Researcher: A phenylalanine on an exposed strand marks this site on a Bacillota methyltransferase, and the binder is a nanobody.

Target sequence: MNKVLVEVCLPAANQSFDVFIPLDSKMSEVLTLVSALLSELSDGKYQATHDAVLCDAASGIIYNINMYVSELGIENGSRLMLV

Starting binder: EVQLLESGGGEVQPGGSLRLSCAASGFTFSSYDMSWYRQAPGKQREWVSIIDRDGDTGYAESVKGRFTISRDNAKNTLYLQMSSLRAEDTAVYYCARFPRIPGTDFLYRLGGYWGQGTLVTVKP

In silico complex, binder last:
């Protein structure tokens, strides 16, 4: 499978969502698509902005948007935070 | 109305095997990527396996080599063949569908309705 399963936590909505992300995607594309999707799925409780970031939920490390998903050490079951 | 009906659970000895089924209706089954989840007593629901619409598969690390996901699009049915079962596999098993973000290969779980699931009990 050329995808990784992540749980994306939305503190603003107090919700989490499972997303499979293609390993060959850039994080800039991930951020754009996932933030838009989760704005819709949270009924607008999370609102996407150009300042949005994805980070590792445990460490707080912000993912570099210029890297590919395959380069970031994200594994199936990783918890991410979208802020 | 989307319906997913899990069956095939039961009681089994450690090292045993079971085959779970998920009968799907109310949507075009062949157009969706499908997965299995499980929930042990007192724990959060966790992902087990996925099969995409092209038949490509993925597994949680805890079940790799022991579980095999498959689908039969003619019968609108998803399967999970479980072998080498362990006590920690005791759980209610659920199937789920994953739509794609249009125009992409990103998958997400539709929130909402979980079926009753099917109970798998591996005796101590």
């Amino acid at each position: 499978m050329n995808k990784v399963l992540v749980e994306v936590c939305l503190p603003a909505a107090n919700q989490s969502f499972d997303v499979f992300i293609p390993l060959d995607s850039k994080m800039s594309e991930v951020l754009t698509l996932v933030s838009a999707l989760l704005s819709e799925l949270s009924d607008g409780k999370y609102q996407a902005t150009h300042d949005a970031v994805l980070c590792d939920a445990a460490s707080g490390i912000i993912y570099n948007i210029n890297m590919y998903v395959s380069e970031l050490g994200i594994e199936n079951g990783s918890r991410l935070m979208l802020v | 109305e989307v319906q997913l009906l899990e069956s095939g659970g039961g009681e089994v000895q450690p090292g045993g095997s079971l085959r779970l089924s998920c009968a799907a209706s109310g949507f075009t089954f062949s157009s969706y990527d499908m997965s299995w989840y499980r929930q042990a007593p007192g724990k959060q629901r966790e992902w087990v396996s996925i099969i995409d619409r092209d038949g490509d598969t993925g597994y949680a690390e805890s079940v790799k080599g022991r579980f095999t996901i498959s689908r039969d699009n003619a019968k609108n049915t998803l399967y999970l063949q479980m072998s080498s079962l362990r006590a920690e596999d005791t759980a209610v098993y659920y199937c789920a569908r994953f739509p794609r973000i249009p125009g992409t290969d990103f998958l997400y779980r539709l929130g909402g309705y979980w079926g009753q699931g099917t109970l798998v009990t591996v005796k101590p």

How do they meet?

Modeller: Structures and binding effects alike are computed here, not measured. Numbering runs sequentially along each chain, without an antibody scheme. In the binder's CDR3, Leu107 and Arg109 form backbone hydrogen bonds with target Phe20 and Asp18, while Ile101, Phe106 and Tyr108 cover hydrophobic helical residues.

Researcher: Is binding better after p.Asp33Ala/p.Leu110Val, or not?

Modeller: Far better, by prediction, so this becomes the parent, the best design so far. Neither binder position touches the target steadily before or after, so the contacts don't explain the gain, and neither swap earns sole credit.

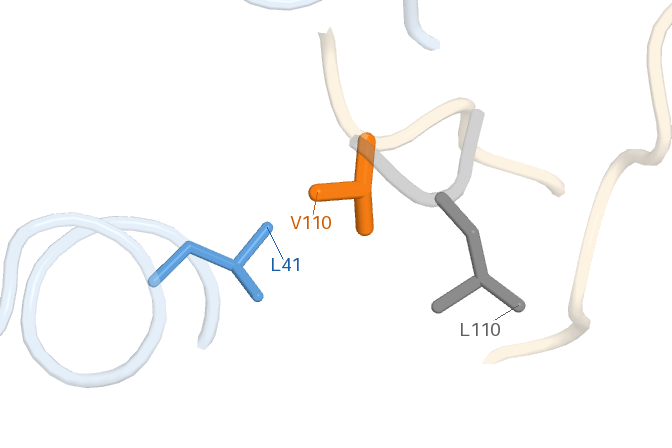
The p.Leu110Val swap near target Leu41, with the old side chain gray, the new one orange and target residues blue. Each close-up shows one of several predicted models, with close polar atoms joined by dashes; the description keeps to bonds found in a majority of the models.

Researcher: Better, worse or a tie for p.Phe106Glu/p.Leu107Ile?

Modeller: Predicted far worse. Binder Phe106 lies against target Ile21, Pro22, Val30, Leu33 and Val34; glutamate keeps only Pro22 and forms a salt bridge with Lys3. The pose shifts, moving binder residue 107 from target Phe20 to Leu33. Lost hydrophobic cover may be the cost.

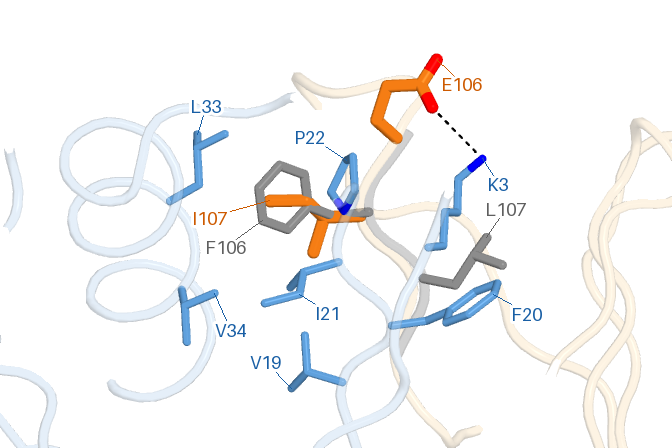
The p.Phe106Glu/p.Leu107Ile swaps with target Lys3, Phe20, Pro22 and Leu33.

Researcher: Is p.Asp56Phe/p.Thr57Glu/p.Phe98Ile/p.Leu107Val likely to hurt the interaction?

Modeller: Yes, it is predicted to hurt badly. In the parent, Asp56 and Thr57 meet target Met1, while Phe98 and Leu107 touch target Phe20. The variant has no reliable placement, so its contacts are unknown.

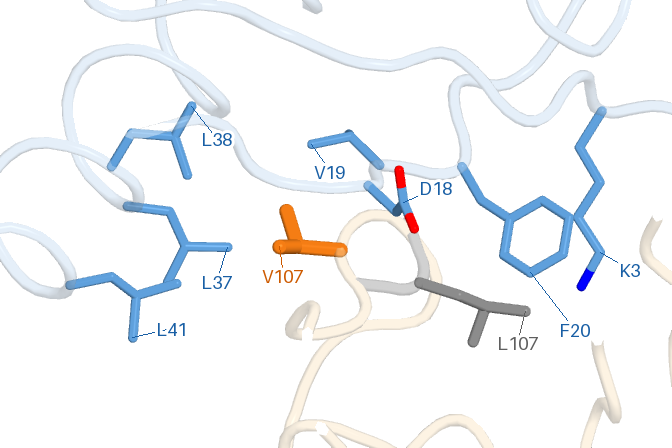
The p.Leu107Val swap with target Lys3, Asp18 and Phe20.

Researcher: Does p.Leu107Tyr/p.Tyr108Leu hold the target more tightly?

Modeller: Seemingly not; the predicted grip is similar, and the parent stays. Binder Tyr107 keeps leucine's packing and backbone bond to target Phe20, which may explain the tolerance. Binder Leu108 retains target Leu41 but loses Leu37.

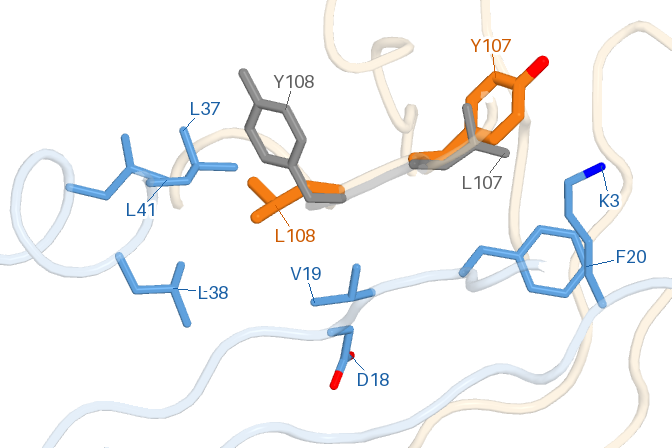
The p.Leu107Tyr/p.Tyr108Leu swaps with target Phe20, Leu37 and Leu41.

Researcher: Where does p.Ile50Leu/p.Phe98Asn land relative to the parent?

Modeller: Far below it in the predictions, with no trustworthy pose. Both original side chains rest against target Phe20, and a polar asparagine plausibly suits that ring poorly, though its effect isn't isolated.

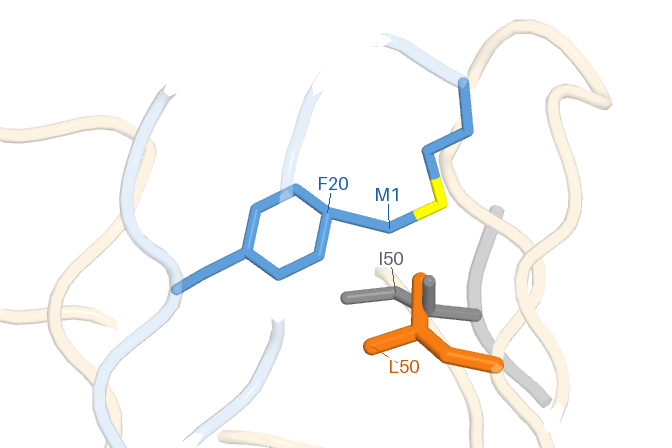
The p.Ile50Leu swap with target Met1 and Phe20.

Researcher: Does p.Asp105Trp/p.Arg109Met improve binding, or not?

Modeller: No, predicted binding is much worse, and the pose is uncertain. Binder Asp105 only grazes the target, whereas Arg109 forms a salt bridge with target Asp18. Methionine cannot supply that charge, but tryptophan's bulk could also matter.

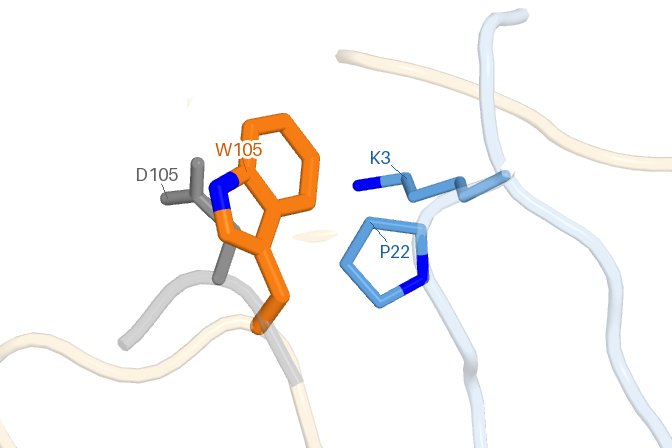
The p.Asp105Trp swap with target Lys3 and Pro22.

Researcher: How would you tag p.Ile50Val/p.Asp52Lys/p.Phe98Asn/p.Tyr108Trp: better, worse or tie?

Modeller: Far worse, as modelled, without a dependable structure. The parent's Asp52 pairs with target Lys3, so lysine may turn attraction into repulsion. The other three swaps all alter packing residues.

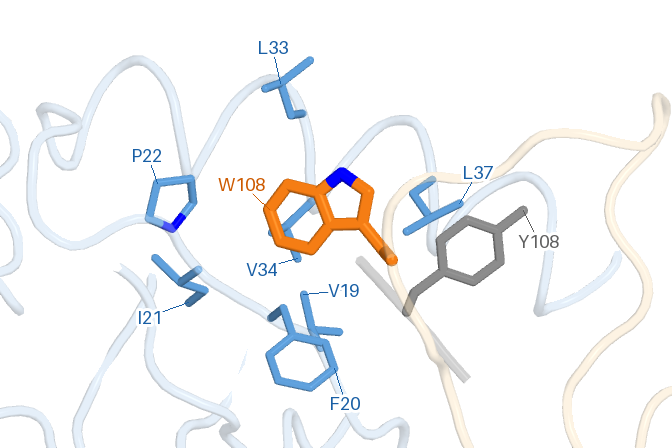
The p.Tyr108Trp swap with target Phe20, Leu33 and Leu37.

Researcher: Would p.Ile101Val/p.Phe106Glu/p.Leu107Ile/p.Arg109Phe harm the interaction?

Modeller: No, it is predicted to help, and it becomes the parent. The pose shifts: backbone bonds to target Phe20 and Asp18 pass from binder residues 107 and 109 to Tyr108 and Val110. Position 109 trades its salt bridge for packing against target Leu37 and Leu41. Binder Ile107 moves onto target Pro22 and Val30, Glu106 leaves the hydrophobic patch for a backbone hydrogen bond to target Lys3, and Val101 adds target Leu33.

Two of these swaps fare badly by themselves in round two, so context matters. Phe109 may compensate by covering the helix, though Val101 arrives with it.

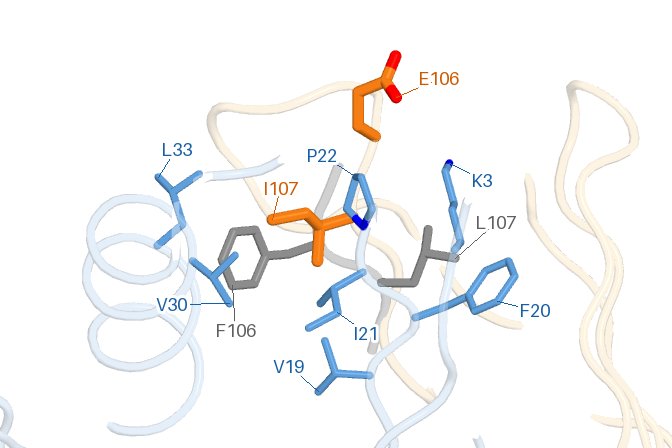
The p.Phe106Glu/p.Leu107Ile swaps near target Lys3, Pro22 and Val30, with the old binder laid onto the new pose.

Researcher: Is the grip tighter with p.Val101Leu/p.Ile107Tyr/p.Tyr108Leu/p.Phe109Arg?

Modeller: Seemingly not; the modelled grip loosens sharply, and no clear pose emerges. Arginine puts charge where the parent's Phe109 meets target leucines. The swaps at 107 and 108, tolerated in round four, also start from different surroundings now.

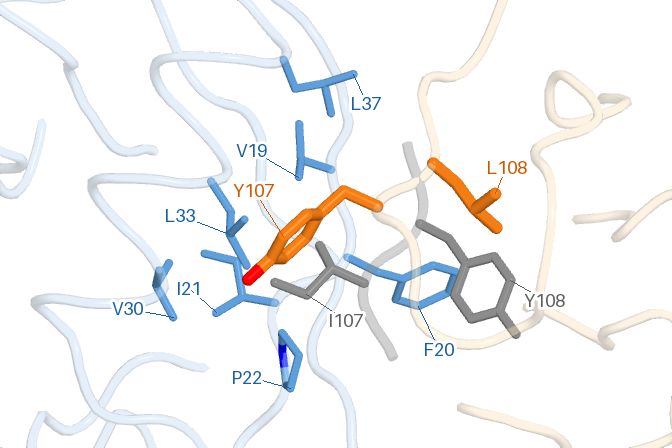
The p.Ile107Tyr/p.Tyr108Leu swaps with target Phe20, Pro22 and Val30.

Researcher: Where does p.Arg100Pro/p.Glu106Phe/p.Phe109Val/p.Val110Pro stand against the parent?

Modeller: Predicted far below. Binder Pro110 lacks an amide hydrogen and loses the backbone bond to target Asp18, while Val109 reaches target Val19 and Leu37 but not Leu41. Either loss could contribute. Binder Phe106 exchanges target Lys3 for Pro22, and position 100 still has no steady contact.

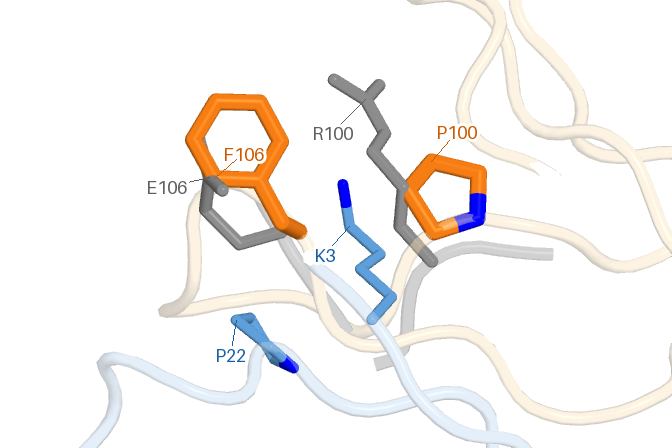
The p.Glu106Phe/p.Arg100Pro swaps with target Lys3 and Pro22.

Researcher: Is binding better with p.Gly103Gln/p.Tyr108Gly?

Modeller: No, it is computed to be far worse, with the placement unresolved. Binder Gly103 only brushes target Leu33. Glycine at 108 removes the ring lying against target Phe20 and may loosen the paired backbone.

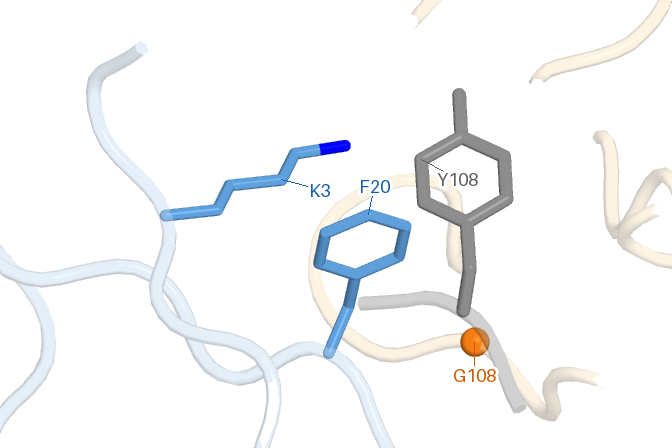
The p.Tyr108Gly swap with target Lys3 and Phe20.

Researcher: Better, worse or tie: p.Ile50Val/p.Glu106Gln/p.Ile107Tyr/p.Val110Asn?

Modeller: Worse, by a wide predicted margin, and the new contacts can't be trusted. Tyrosine may crowd target Pro22 and Val30, and asparagine may replace valine poorly against target Phe17.

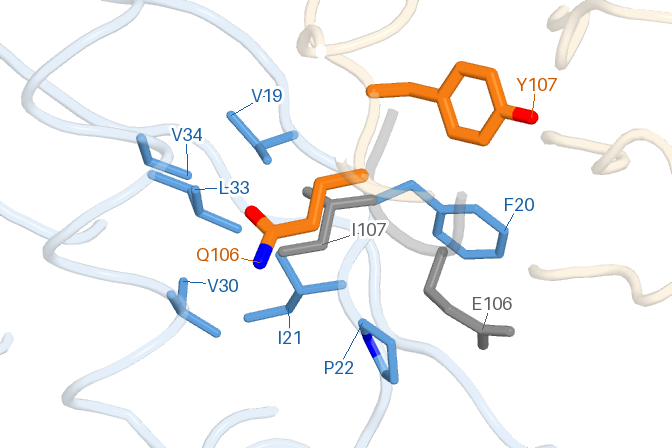
The p.Ile107Tyr/p.Glu106Gln swaps near target Pro22 and Val30, with the variant laid onto the parent's pose.

Researcher: Is p.Asp56Leu/p.Phe98Met/p.Tyr108Leu/p.Phe109Met likely to weaken the interaction?

Modeller: Yes, a large loss is expected, with no settled pose. The binder gives up three rings that touch target Leu5, Phe20, Leu37 and Leu41, plus the aspartate bonded to target Asn2. Hydrophobicity without the same shapes may not suffice.

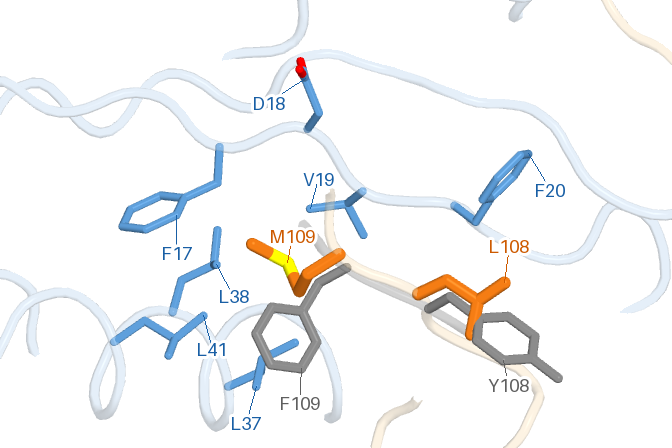
The p.Phe109Met/p.Tyr108Leu swaps with target Phe20, Leu37 and Leu41.

Researcher: Does p.Asp56Ser/p.Phe109Leu hold on more firmly?

Modeller: Seemingly not; its predicted hold is far weaker. Binder Ser56 touches target Met1 instead of Asn2 and Lys3, losing a hydrogen bond. Yet Leu109 keeps both target leucines and adds Phe17, and binder Glu106 trades its backbone bond to target Lys3 for a salt bridge. The contacts don't readily explain so large a drop.

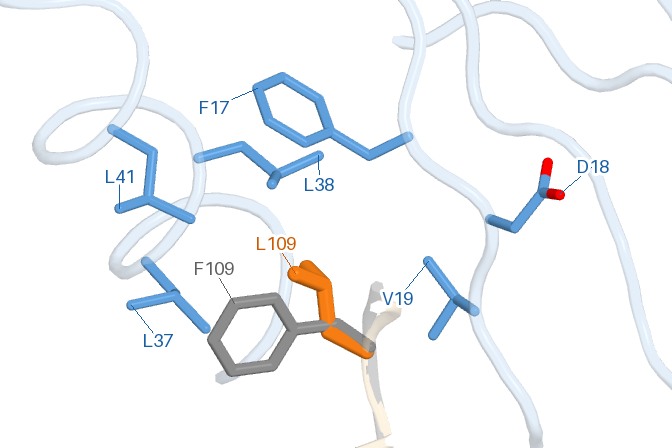
The p.Phe109Leu swap with target Phe17, Leu37 and Leu41.

Researcher: Where does p.Asp56Asn/p.Pro99Val/p.Glu106Phe/p.Tyr108Leu land?

Modeller: Far below the parent, as computed, with no credible pose. The swaps alter the binder's partners for target Asn2, Lys3 and Phe20. Binder Pro99 has no steady contact but may shape the loop.

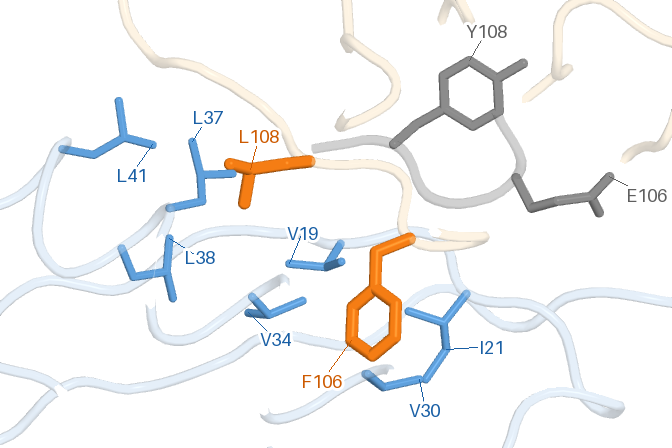
The p.Glu106Phe/p.Tyr108Leu swaps near target Val34 and Leu37, with the variant laid onto the parent's pose.

Researcher: After p.Pro102Met/p.Val110Arg, is binding better or not?

Modeller: It is predicted to be much worse, and the arrangement is unclear. Binder Pro102 only skims the target helix, while Val110 sits against target Phe17 and Asp18. Arginine may fit poorly there despite the nearby acid, or losing proline may slacken the loop.

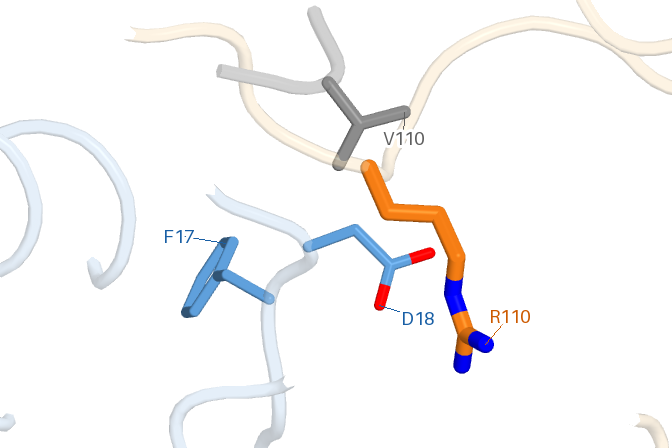
The p.Val110Arg swap with target Phe17 and Asp18.

Researcher: Which tag fits p.Asp56Gln/p.Pro102Val: better, worse or tie?

Modeller: Far worse, by prediction, without a reliable complex. Longer, neutral glutamine may not reproduce aspartate's contacts with target Asn2 and Lys3, but the binder's proline goes too, so the cause stays open.

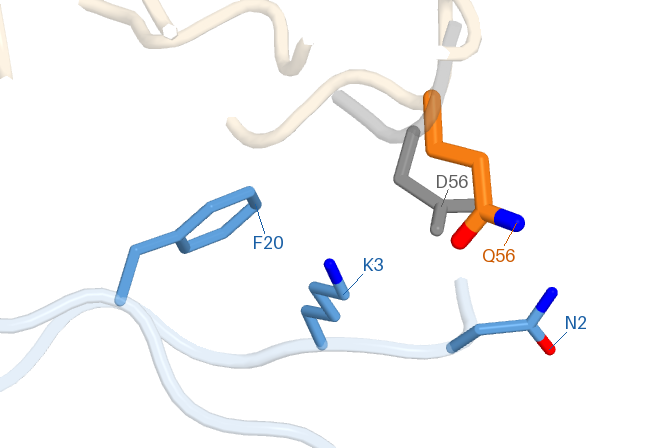
The p.Asp56Gln swap near target Asn2 and Lys3, with the variant laid onto the parent's pose.

Researcher: Would p.Tyr59His/p.Val101Ala/p.Gly103Arg/p.Phe109Val hurt?

Modeller: Yes, severely in the predictions, which leave the pose in doubt. The parent's Tyr59 and Gly103 hardly reach the target. Shrinking binder residues 101 and 109 could uncover target Leu33, Leu37 and Leu41.

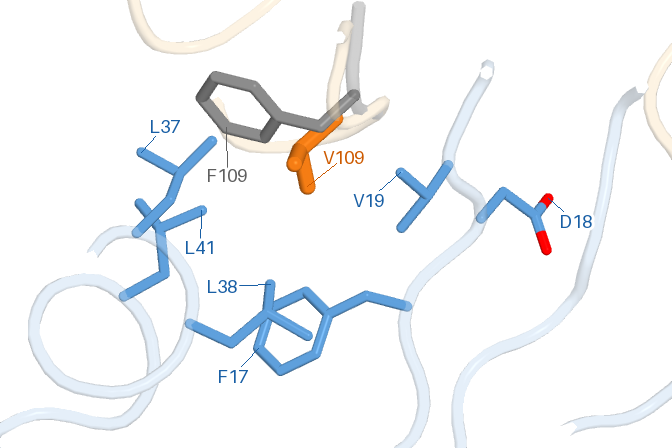
The p.Phe109Val swap with target Leu37 and Leu41.

Researcher: Does p.Asp56Asn/p.Glu106Tyr/p.Tyr108Leu/p.Phe109Arg grip more tightly?

Modeller: Seemingly not; the computed grip is far looser, with no convincing placement. The parent's partners for target Asn2, Lys3 and Phe20 all change, and arginine again seems ill suited to the target leucines.

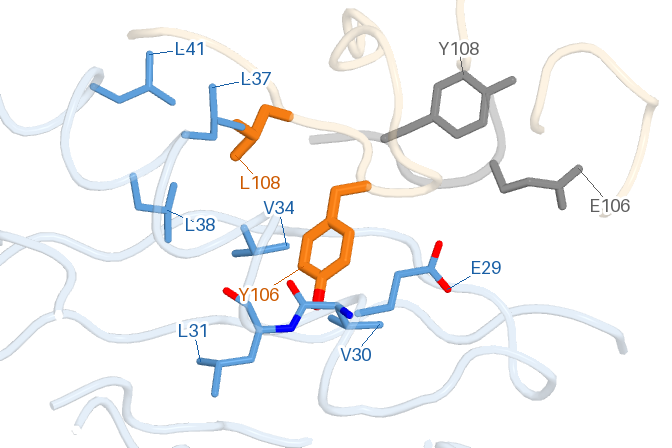
The p.Glu106Tyr/p.Tyr108Leu swaps near target Val34 and Leu37, with the variant laid onto the parent's pose.

Researcher: Which design is best overall?

Modeller: The round eight design, carrying p.Asp33Ala/p.Ile101Val/p.Phe106Glu/p.Leu107Ile/p.Arg109Phe/p.Leu110Val. It is predicted to bind far better than the start, with a confidently modelled interface.

Final binder: EVQLLESGGGEVQPGGSLRLSCAASGFTFSSYAMSWYRQAPGKQREWVSIIDRDGDTGYAESVKGRFTISRDNAKNTLYLQMSSLRAEDTAVYYCARFPRVPGTDEIYFVGGYWGQGTLVTVKP

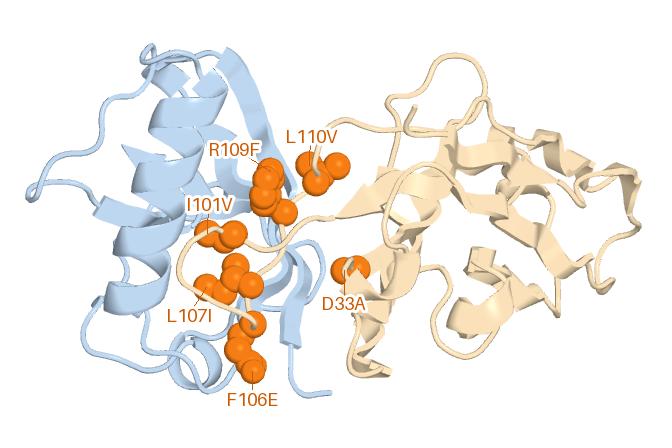
The final complex, with the target pale blue, the binder pale orange and side chains that differ from the start as orange spheres.

Researcher: What does this target want from a binder?

Modeller: The predictions favor a CDR3 that pairs its backbone with the target strand, placing aromatic Tyr108 on target Phe20 and compact Val110 by target Phe17 and Asp18. They also favor hydrophobic cover alongside: Phe109 on target Leu37 and Leu41, Val101 on target Leu33 and Leu37, and Ile107 on target Pro22 and Val30.

Binder Trp47, Ile50 and Phe98 add nonpolar packing around target Leu5 and Phe20, and binder Tyr37 hydrogen-bonds to target Asp18. The binder's acidic Asp52, Asp56 and Glu106 meet target Asn2 and Lys3.

In this pose, the predictions disfavor variants that remove the binder's rings at 108 or 109, replace Asp56, or put proline or polar side chains at 110. Every round combines swaps, so these preferences remain inferences about residues working together.